Fitting an antibody to the molybdopterin synthase sulfur carrier subunit

The site on this target, the molybdopterin synthase sulfur carrier subunit from Gammaproteobacteria, poses a mixed chemical problem. Greasy side chains lie beside charges of both signs and a glycine-rich tail that offers little but backbone. A binder must cover the grease without stranding the polar groups.

The target sequence: MIKVLFFGRLGDIAGAEERKVSVPEQVRTVDDLRQLLGEDGEALAKALNEPQVMVAVNQDLVEWDHVFEDEDEVAFLPPVTGG

Our starting antibody Fv: VH: QVQLVQSGAEVKKPGASVKVSCKASGYIFTRYLISWVRQAPGQGLEWMGVIVGTIVLFYAQKLQGRVTMTTDTSTSTAYMELRSLRSDDTAVYYCARDTGYAFDVWGQGTTVTVSS VL: DIQMTQSPSSLSASVGDRVTITCRASEDISDYLSWYQQKPGKAPKLLIYAADKLQTGVPSRFSGSGSGTDFTLTISSLQPEDFATYYCQQDYSPITFGQGTKLEIK

The two are predicted to dock like this:
């Protein structure tokens, strides 16, 4: 079981700021998780796959190939760019 | 009734530091990003960096090494500290809530004057 | 960094006029563009986001258009309270603002 947070406009699109998610064994990376969550609907799938969306695990920014662990907090951040 | 209220004006000498606060109300503080933007007298807007909750996402490259952004989530307050102040840091400093589309709510601004 | 160039830098207009301000990005920014109004001594106020979407509470005389590199803010019938400085902003890459367009009463 993991906690998924949707920040800013992503929460509006997901219909919730927070979800608790049971993940299948084959969902190992945060990119896998993004694709799993996108199965809920086209709007969320499109929003999470925007090129500038970022992901954090336990409040640290990670790359999309990061392997998360059970009980992790995974946050999706809307496009913001710093440089 | 989303609101960002900033700390008062500061007068500093070159080489000092300044820490500006930005208290948020009317929304779940940790759900949205806070950007800091400054504006020198008679000039345009300059983005300084962005933070969400306790996560610093980016600092503007020009300010890297001199700026620290933090939050206190128990008081819904964001802080921006700028060190090693120069006269060209004289500006109004704004905090703004970032929705991922744009900056939809701005603080009232904090004037920082750096003079000898 | 993506440079945002506004035109004109300033203009004078009368109440009731149609006003057009343009913003050009140095690179394709899709629709990641917003417009702000700023009056002297006040914080900027968001008018338009995502190039053409009107912020809640902003009068319908304000509209935005464009995508890619060329964007336009239009005020269809200028009101006394619209005299201000206008900024565009991109957030496709490192956030940058246009240099501003000062709109003055004639």
């Amino acid at each position: 079981m993991i906690k998924v947070l949707f920040f800013g406009r992503l929460g509006d699109i997901a219909g919730a700021e927070e979800r608790k998610v049971s993940v299948p064994e084959q969902v190992r990376t945060v990119d896998d998780l993004r694709q799993l969550l996108g199965e809920d609907g086209e709007a969320l799938a499109k929003a999470l796959n925007e090129p500038q969306v970022m992901v954090a695990v336990n409040q640290d920014l990670v790359e999309w190939d990061h392997v998360f662990e059970d009980e992790d907090e995974v946050a999706f951040l809307p496009p913001v760019t710093g440089g | 009734q989303v609101q960002l209220v900033q700390s008062g004006a500061e007068v500093k000498k070159p080489g000092a530091s300044v820490k500006v606060s930005c208290k948020a109300s009317g929304y779940i503080f940790t759900r949205y990003l806070i950007s800091w933007v400054r504006q020198a007298p008679g000039q345009g807007l300059e983005w300084m960096g962005v933070i969400v909750g306790t996560i610093v996402l980016f600092y503007a490259q020009k300010l890297q090494g001199r700026v620290t952004m933090t939050t206190d989530t128990s008081t819904s307050t964001a802080y921006m500290e700028l060190r090693s102040l120069r006269s060209d840091d004289t500006a109004v400093y704004y905090c703004a809530r970032d929705t991922g589309y744009a900056f939809d709510v701005w603080g009232q601004g904090t004037t920082v004057t750096v003079s000898s | 960094d993506i440079q945002m160039t506004q035109s004109p830098s300033s203009l004078s207009a009368s109440v009731g006029d149609r006003v057009t301000i343009t913003c050009r990005a140095s690179e394709d920014i899709s629709d990641y563009l917003s417009w702000y109004q700023q009056k002297p001594g006040k914080a900027p106020k968001l008018l338009i986001y995502a190039a053409d979407k009107l912020q809640t509470g902003v009068p319908s005389r304000f509209s935005g258009s464009g995508s890619g590199t060329d964007f336009t803010l239009t005020i269809s019938s200028l009101q006394p309270e619209d005299f201000a400085t206008y900024y565009c902003q991109q957030d496709y890459s490192p956030i940058t603002f246009g240099q501003g367009t000062k709109l003055e009463i004639k």

Every structure and binding effect here is a prediction, computed rather than measured. Numbering runs sequentially along each chain, without an antibody scheme. Binder residues are marked heavy or light, and the others are the target's. Each round modifies the reference, the best design so far.

1. We begin with heavy Thr30Trp and Val52Arg. The threonine grazes target Phe7, and the valine packs against it. The predicted binding outlook is negative, so the starting design remains our reference. No reliable pose emerges. A charge beside that ring may be costly, though the bulky tryptophan could also be responsible.

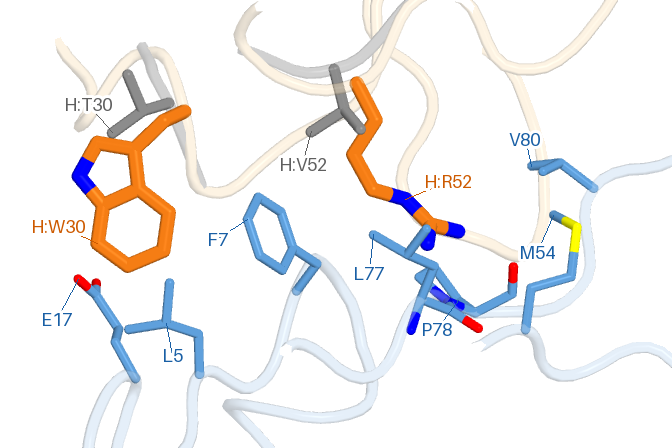
Heavy Thr30Trp and Val52Arg laid onto the earlier pose near target Phe7 and Leu77, with old side chains gray, new ones orange and target residues blue. Throughout, dashed lines are the polar contacts of just the one model drawn; a bond that most other predictions lack is treated as absent in the text.

2. Next come heavy Arg31Lys and light Pro94Arg. The arginine brushes Phe7 and Glu17, while the proline rests on the target's terminal Gly83. In simulations, this variant is predicted to bind less favorably than the reference. Its placement is uncertain, and we cannot tell whether the shorter cation or the loss of proline's rigidity matters.

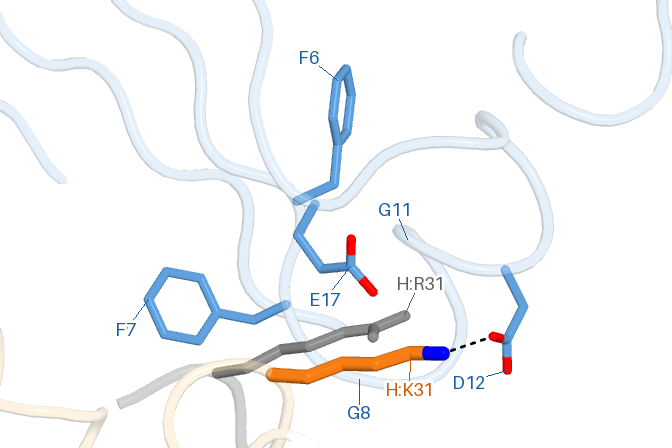
Heavy Arg31Lys near target Phe7 and Glu17.

3. Heavy Gly100Ser and Tyr101Phe alter the third heavy loop, where the glycine skims Arg9, Pro78 and Pro79 and the tyrosine lies against Arg9. Checked in silico, the pair looks like a downgrade. One hydroxyl is added and another removed, but without a trustworthy pose we cannot assign blame.

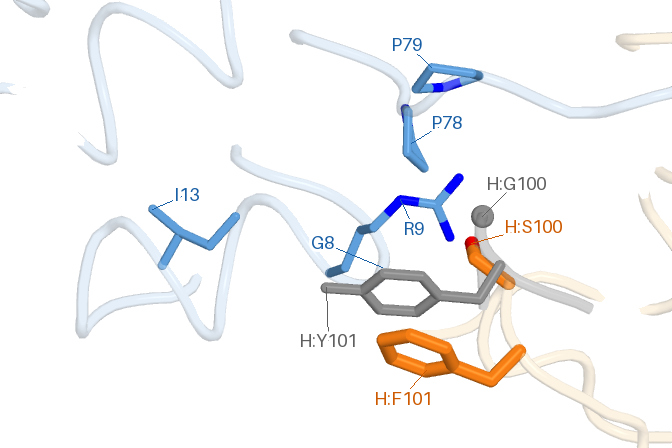
Heavy Gly100Ser and Tyr101Phe near target Arg9, Pro78 and Pro79.

4. Now take heavy Val56Met and Phe58Ala. The valine just reaches Leu61, whereas the phenylalanine covers Met54, Val80, Thr81 and Gly82. These substitutions are expected to leave binding about unchanged, and the reference stands. Methionine still only grazes Leu61, and alanine keeps Thr81 alone, so the ring may contribute less than its reach suggests.

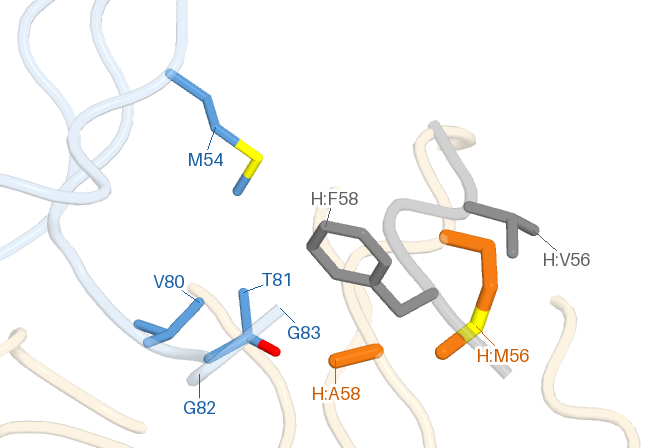
Heavy Val56Met and Phe58Ala, with target Met54 and Val80 through Gly83.

5. Heavy Arg31Lys returns, this time with heavy Gly100Met. Both original residues make only glancing contacts, the arginine with Phe7 and Glu17, the glycine with Arg9, Pro78 and Pro79. The computed outlook is unfavorable, and no dependable pose appears. Lysine has now featured in two setbacks, though never alone.

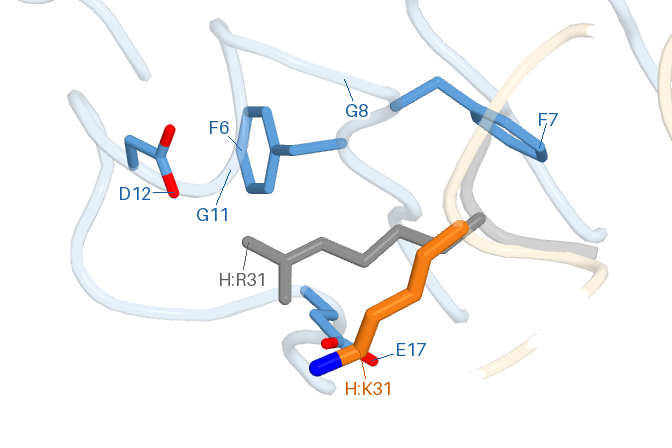
Heavy Arg31Lys laid onto the earlier pose near target Phe7 and Glu17.

6. Consider heavy Leu33Phe with Asp98Asn. The leucine packs against Val80, and the aspartate has no lasting target contact. The simulated complex is more favorable, and this becomes our reference. Phenylalanine spans Phe7, Leu77, Pro78 and Val80, asparagine grazes Val80, and heavy Val50 picks up Thr81. Fuller coverage of the hydrophobic patch is a plausible reason, although the pair is not separated.

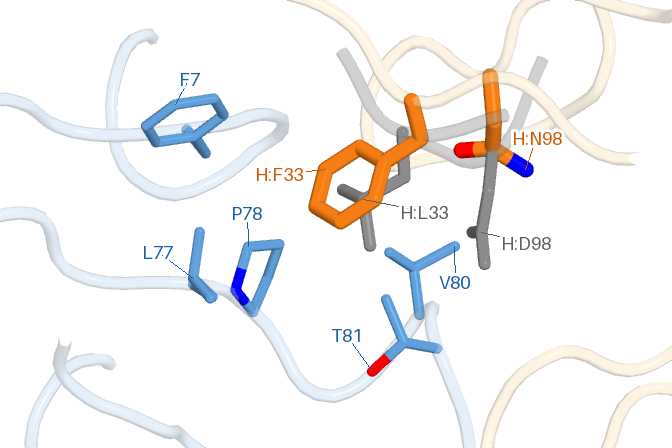
Heavy Leu33Phe and Asp98Asn near target Phe7, Leu77, Pro78 and Val80.

7. We turn to heavy Ile55Tyr and light Ser93Thr. The isoleucine sits on Gln59 and Leu61, and the serine brushes Gln52 and the tail. In silico it looks like a wash, so neither is kept. Tyrosine reaches Phe7, Ala56, Gln59, Ala75 and Leu77 and hydrogen-bonds to Glu73, while threonine bonds to the Gly82 backbone. But heavy Tyr101 loses its hydrogen bond to Asp12, and light Asp31 its salt bridge to Arg9, perhaps cancelling the gains.

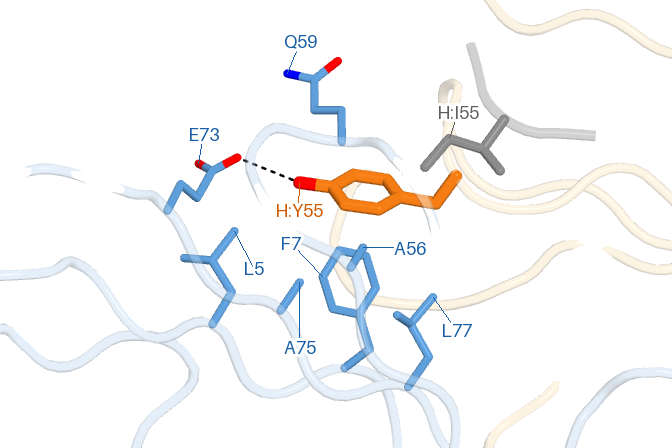
Heavy Ile55Tyr among target Phe7, Gln59, Glu73 and Leu77.

8. Heavy Tyr101Pro replaces a residue that packs against Arg9 and Asp12 and hydrogen-bonds to the latter. This substitution is expected to weaken the complex greatly. The model finds no convincing pose. Proline lacks both the aromatic face and the hydroxyl, and may also distort the loop.

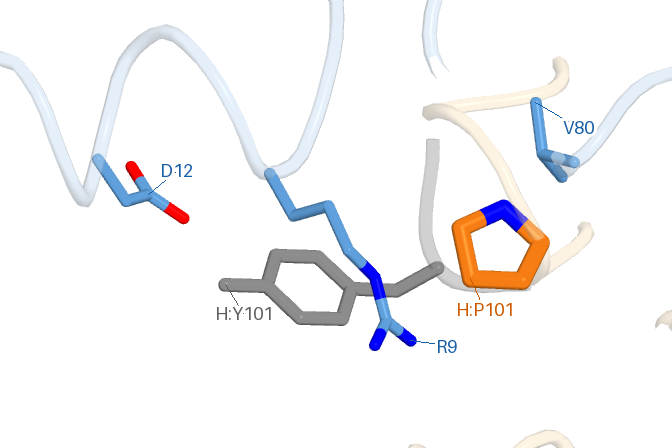
Heavy Tyr101Pro laid onto the earlier pose beside target Arg9 and Asp12.

9. Heavy Thr54Gly comes paired with Gly100Tyr. The threonine grazes Gln59, and the glycine lightly meets Gly8, Arg9, Pro78 and Val80. The predicted outlook is strongly negative, with no settled pose. A large ring may crowd this spot, or the new glycine may loosen the second heavy loop.

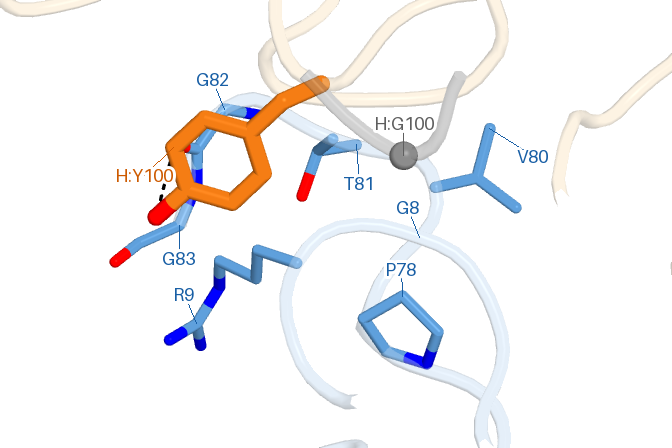
Heavy Gly100Tyr near target Gly8, Arg9, Pro78 and Val80.

10. Heavy Tyr32Arg accompanies Asn98Asp, which restores the original aspartate. The tyrosine makes faint contact with Phe7, the asparagine with Val80. In simulations the variant is predicted to bind more favorably, and we carry both forward. Arginine forms a salt bridge with Glu17, the likeliest benefit, since aspartate has no steady contact. The pose also shifts: heavy Leu57 gains Val80 as heavy Phe33 loses it, and heavy Arg31 settles on Leu5, near the like charge of Lys3.

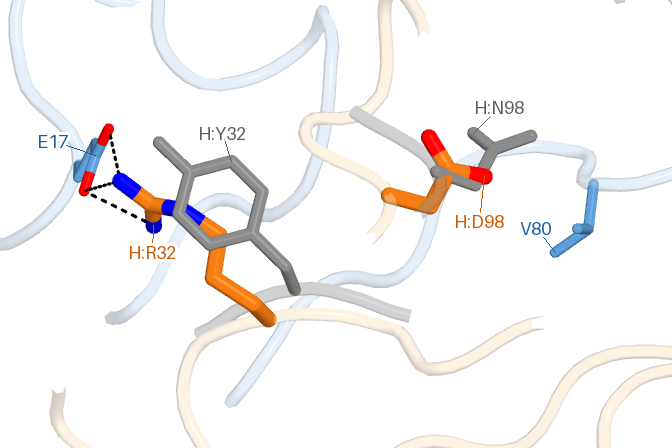
Heavy Tyr32Arg and Asn98Asp, with target Glu17 and Val80.

11. Heavy Gly100Asp is a single substitution where the glycine skims Gly8 and Arg9. Checked computationally, it looks like an upgrade and becomes the reference. Aspartate packs against Gly8, Arg9 and Pro78, forms a salt bridge with Arg9 and hydrogen-bonds to its backbone. Light Asp91 replaces light Asp31 as another Arg9 partner, and light Tyr92 bonds to Gly82. So a side chain can fit here, and charge may supply what serine, methionine and tyrosine could not.

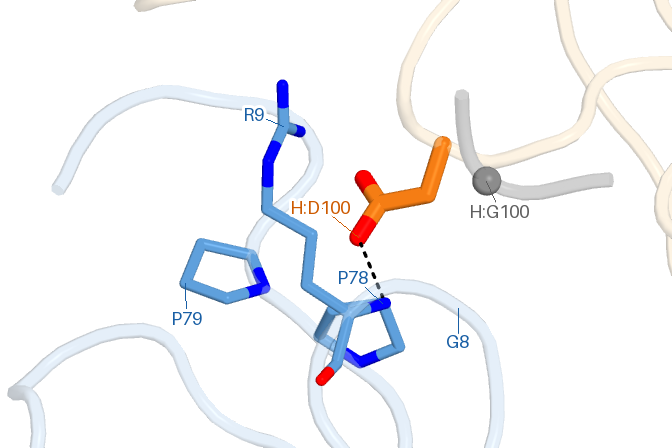
Heavy Gly100Asp beside target Gly8, Arg9 and Pro78.

12. Next are heavy Arg32His and light Ser93Leu. The arginine pairs with Glu17, and the serine brushes Val80, Thr81 and Gly82. The complex is expected to be much weaker, so we keep the reference. Histidine merely grazes Phe7, and the salt bridge is gone. Leucine packs on Val80, but the pose moves, and light Tyr92 and Pro94 lose their hold on the tail. Either loss could matter.

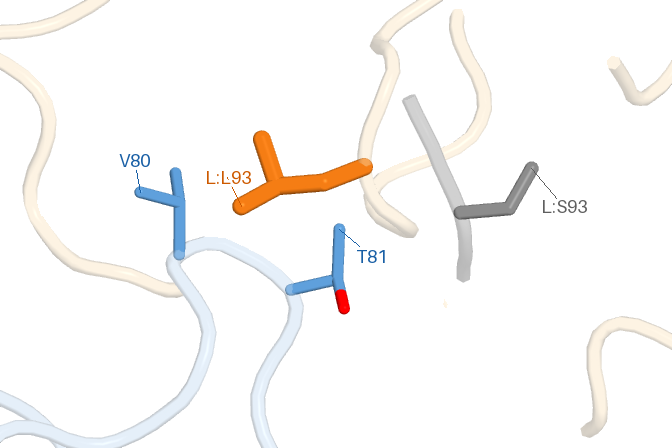
Light Ser93Leu near target Val80 and Thr81, with the old binder laid onto the new pose.

13. Heavy Leu57Ile is joined by light Ser93His. The leucine covers Met54 and Val80, and the serine again lies lightly along the tail. The modelled outlook is sharply negative. Isoleucine keeps both contacts, and histidine packs on Val80 and bonds to its backbone, yet the same light Tyr92 and Pro94 contacts disappear. That recurrence suggests bulk at light 93 displaces its neighbors.

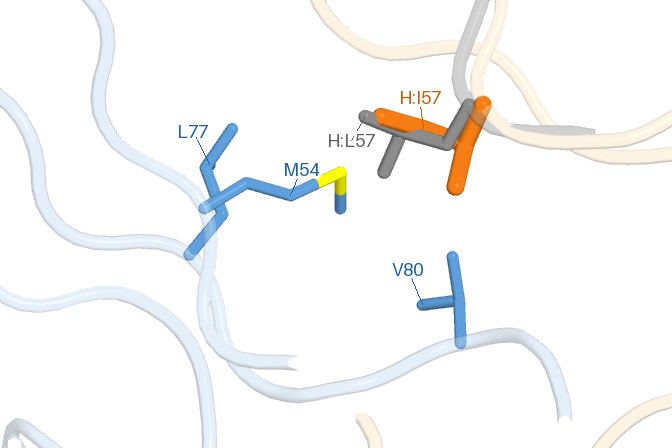
Heavy Leu57Ile against target Met54, Leu77 and Val80.

14. Heavy Thr54Lys arrives with another try at Phe58Ala. The threonine grazes Gln59, and the phenylalanine by now only skims Val80. Simulations favor this variant, making it the reference. Lysine and alanine make the same faint contacts as their predecessors, so the contacts leave the gain unexplained.

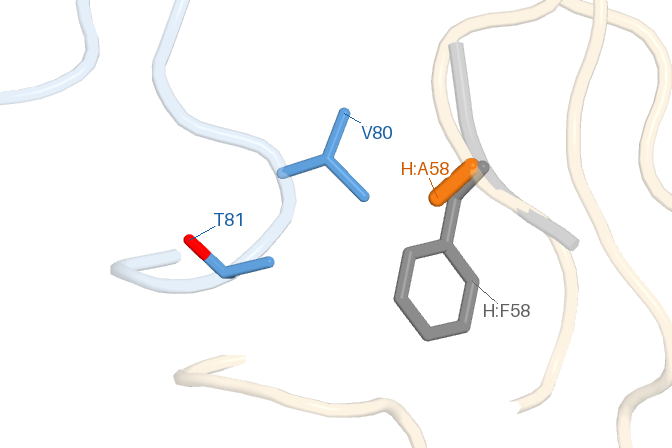
Heavy Phe58Ala near target Val80 and Thr81.

15. Now we try heavy Arg31Leu and Ile55Trp. The arginine packs on Leu5 and forms a salt bridge with Glu18, despite nearby Lys3, while the isoleucine rests on Gln59 and Leu61. In silico this looks like a major downgrade. No credible pose remains. Leucine cannot pair with Glu18, and tryptophan may be too large even where tyrosine was tolerated.

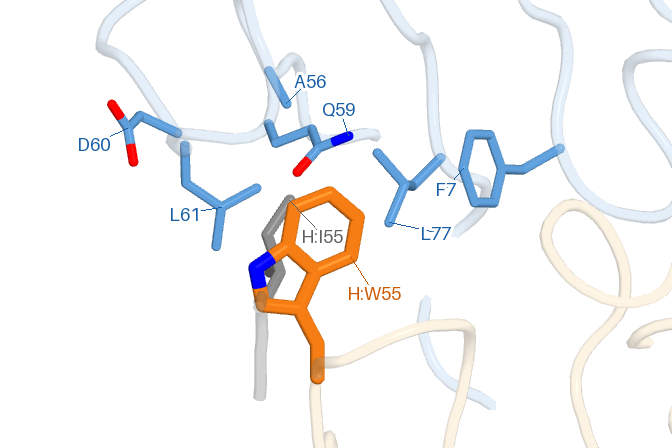
Heavy Ile55Trp near target Phe7, Gln59, Leu61 and Leu77.

16. Light Tyr92Lys and Pro94Tyr change the third light loop. The tyrosine shares a backbone hydrogen bond with Gly82, and the proline just touches Thr81. The pair is expected to strengthen the complex, and both are kept. Lysine only brushes Gly82 and Gly83, but the new tyrosine packs on Thr81 and bonds backbone to backbone with Val80. Replacing proline frees an amide hydrogen, which may help, though arginine offered that too in an unfavorable pair.

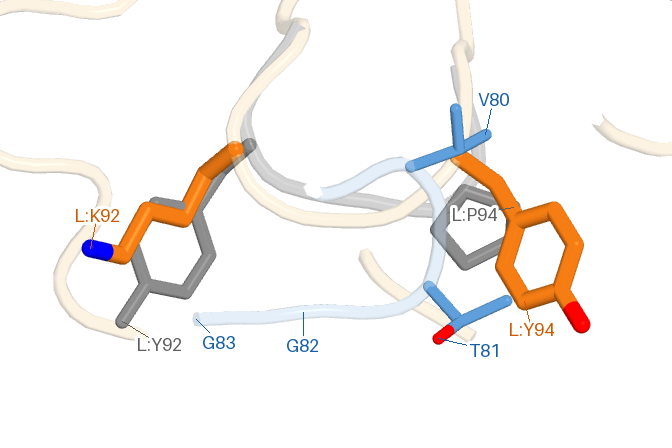
Light Tyr92Lys and Pro94Tyr along target Val80 through Gly83.

That last reference is the best design overall, with a confidently modelled interface and far better predicted binding than the start. It carries heavy Tyr32Arg, Leu33Phe, Thr54Lys, Phe58Ala and Gly100Asp, plus light Tyr92Lys and Pro94Tyr.

Its sequence: VH: QVQLVQSGAEVKKPGASVKVSCKASGYIFTRRFISWVRQAPGQGLEWMGVIVGKIVLAYAQKLQGRVTMTTDTSTSTAYMELRSLRSDDTAVYYCARDTDYAFDVWGQGTTVTVSS VL: DIQMTQSPSSLSASVGDRVTITCRASEDISDYLSWYQQKPGKAPKLLIYAADKLQTGVPSRFSGSGSGTDFTLTISSLQPEDFATYYCQQDKSYITFGQGTKLEIK

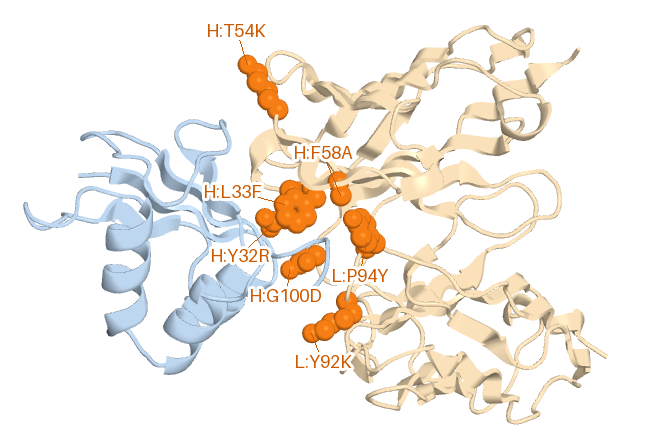
The final complex, with the target pale blue, the binder pale orange and side chains that differ from the start as orange spheres.

So what does this target want? The predictions favor hydrophobic cover for Phe7, Met54, Leu61, Leu77, Pro78 and Val80, supplied by phenylalanine at heavy 33 and aliphatic side chains at heavy 50, 52, 55 and 57. Heavy 58 can be small. Around that patch they favor matched charges: arginines at heavy 31 and 32 for Glu18 and Glu17, and aspartates at heavy 100 and light 91 for Arg9, with heavy Tyr101 reaching Asp12. Along the tail they favor backbone hydrogen bonds, from a small residue at light 93 and tyrosine at light 94.

The clearest thing to avoid is proline at heavy 101. Paired substitutions also caution against bulk at light 93, charge at heavy 52, tryptophan at heavy 55 and giving up either arginine. Extra contacts alone do not ensure better predicted binding, particularly when existing polar bonds are lost along the way.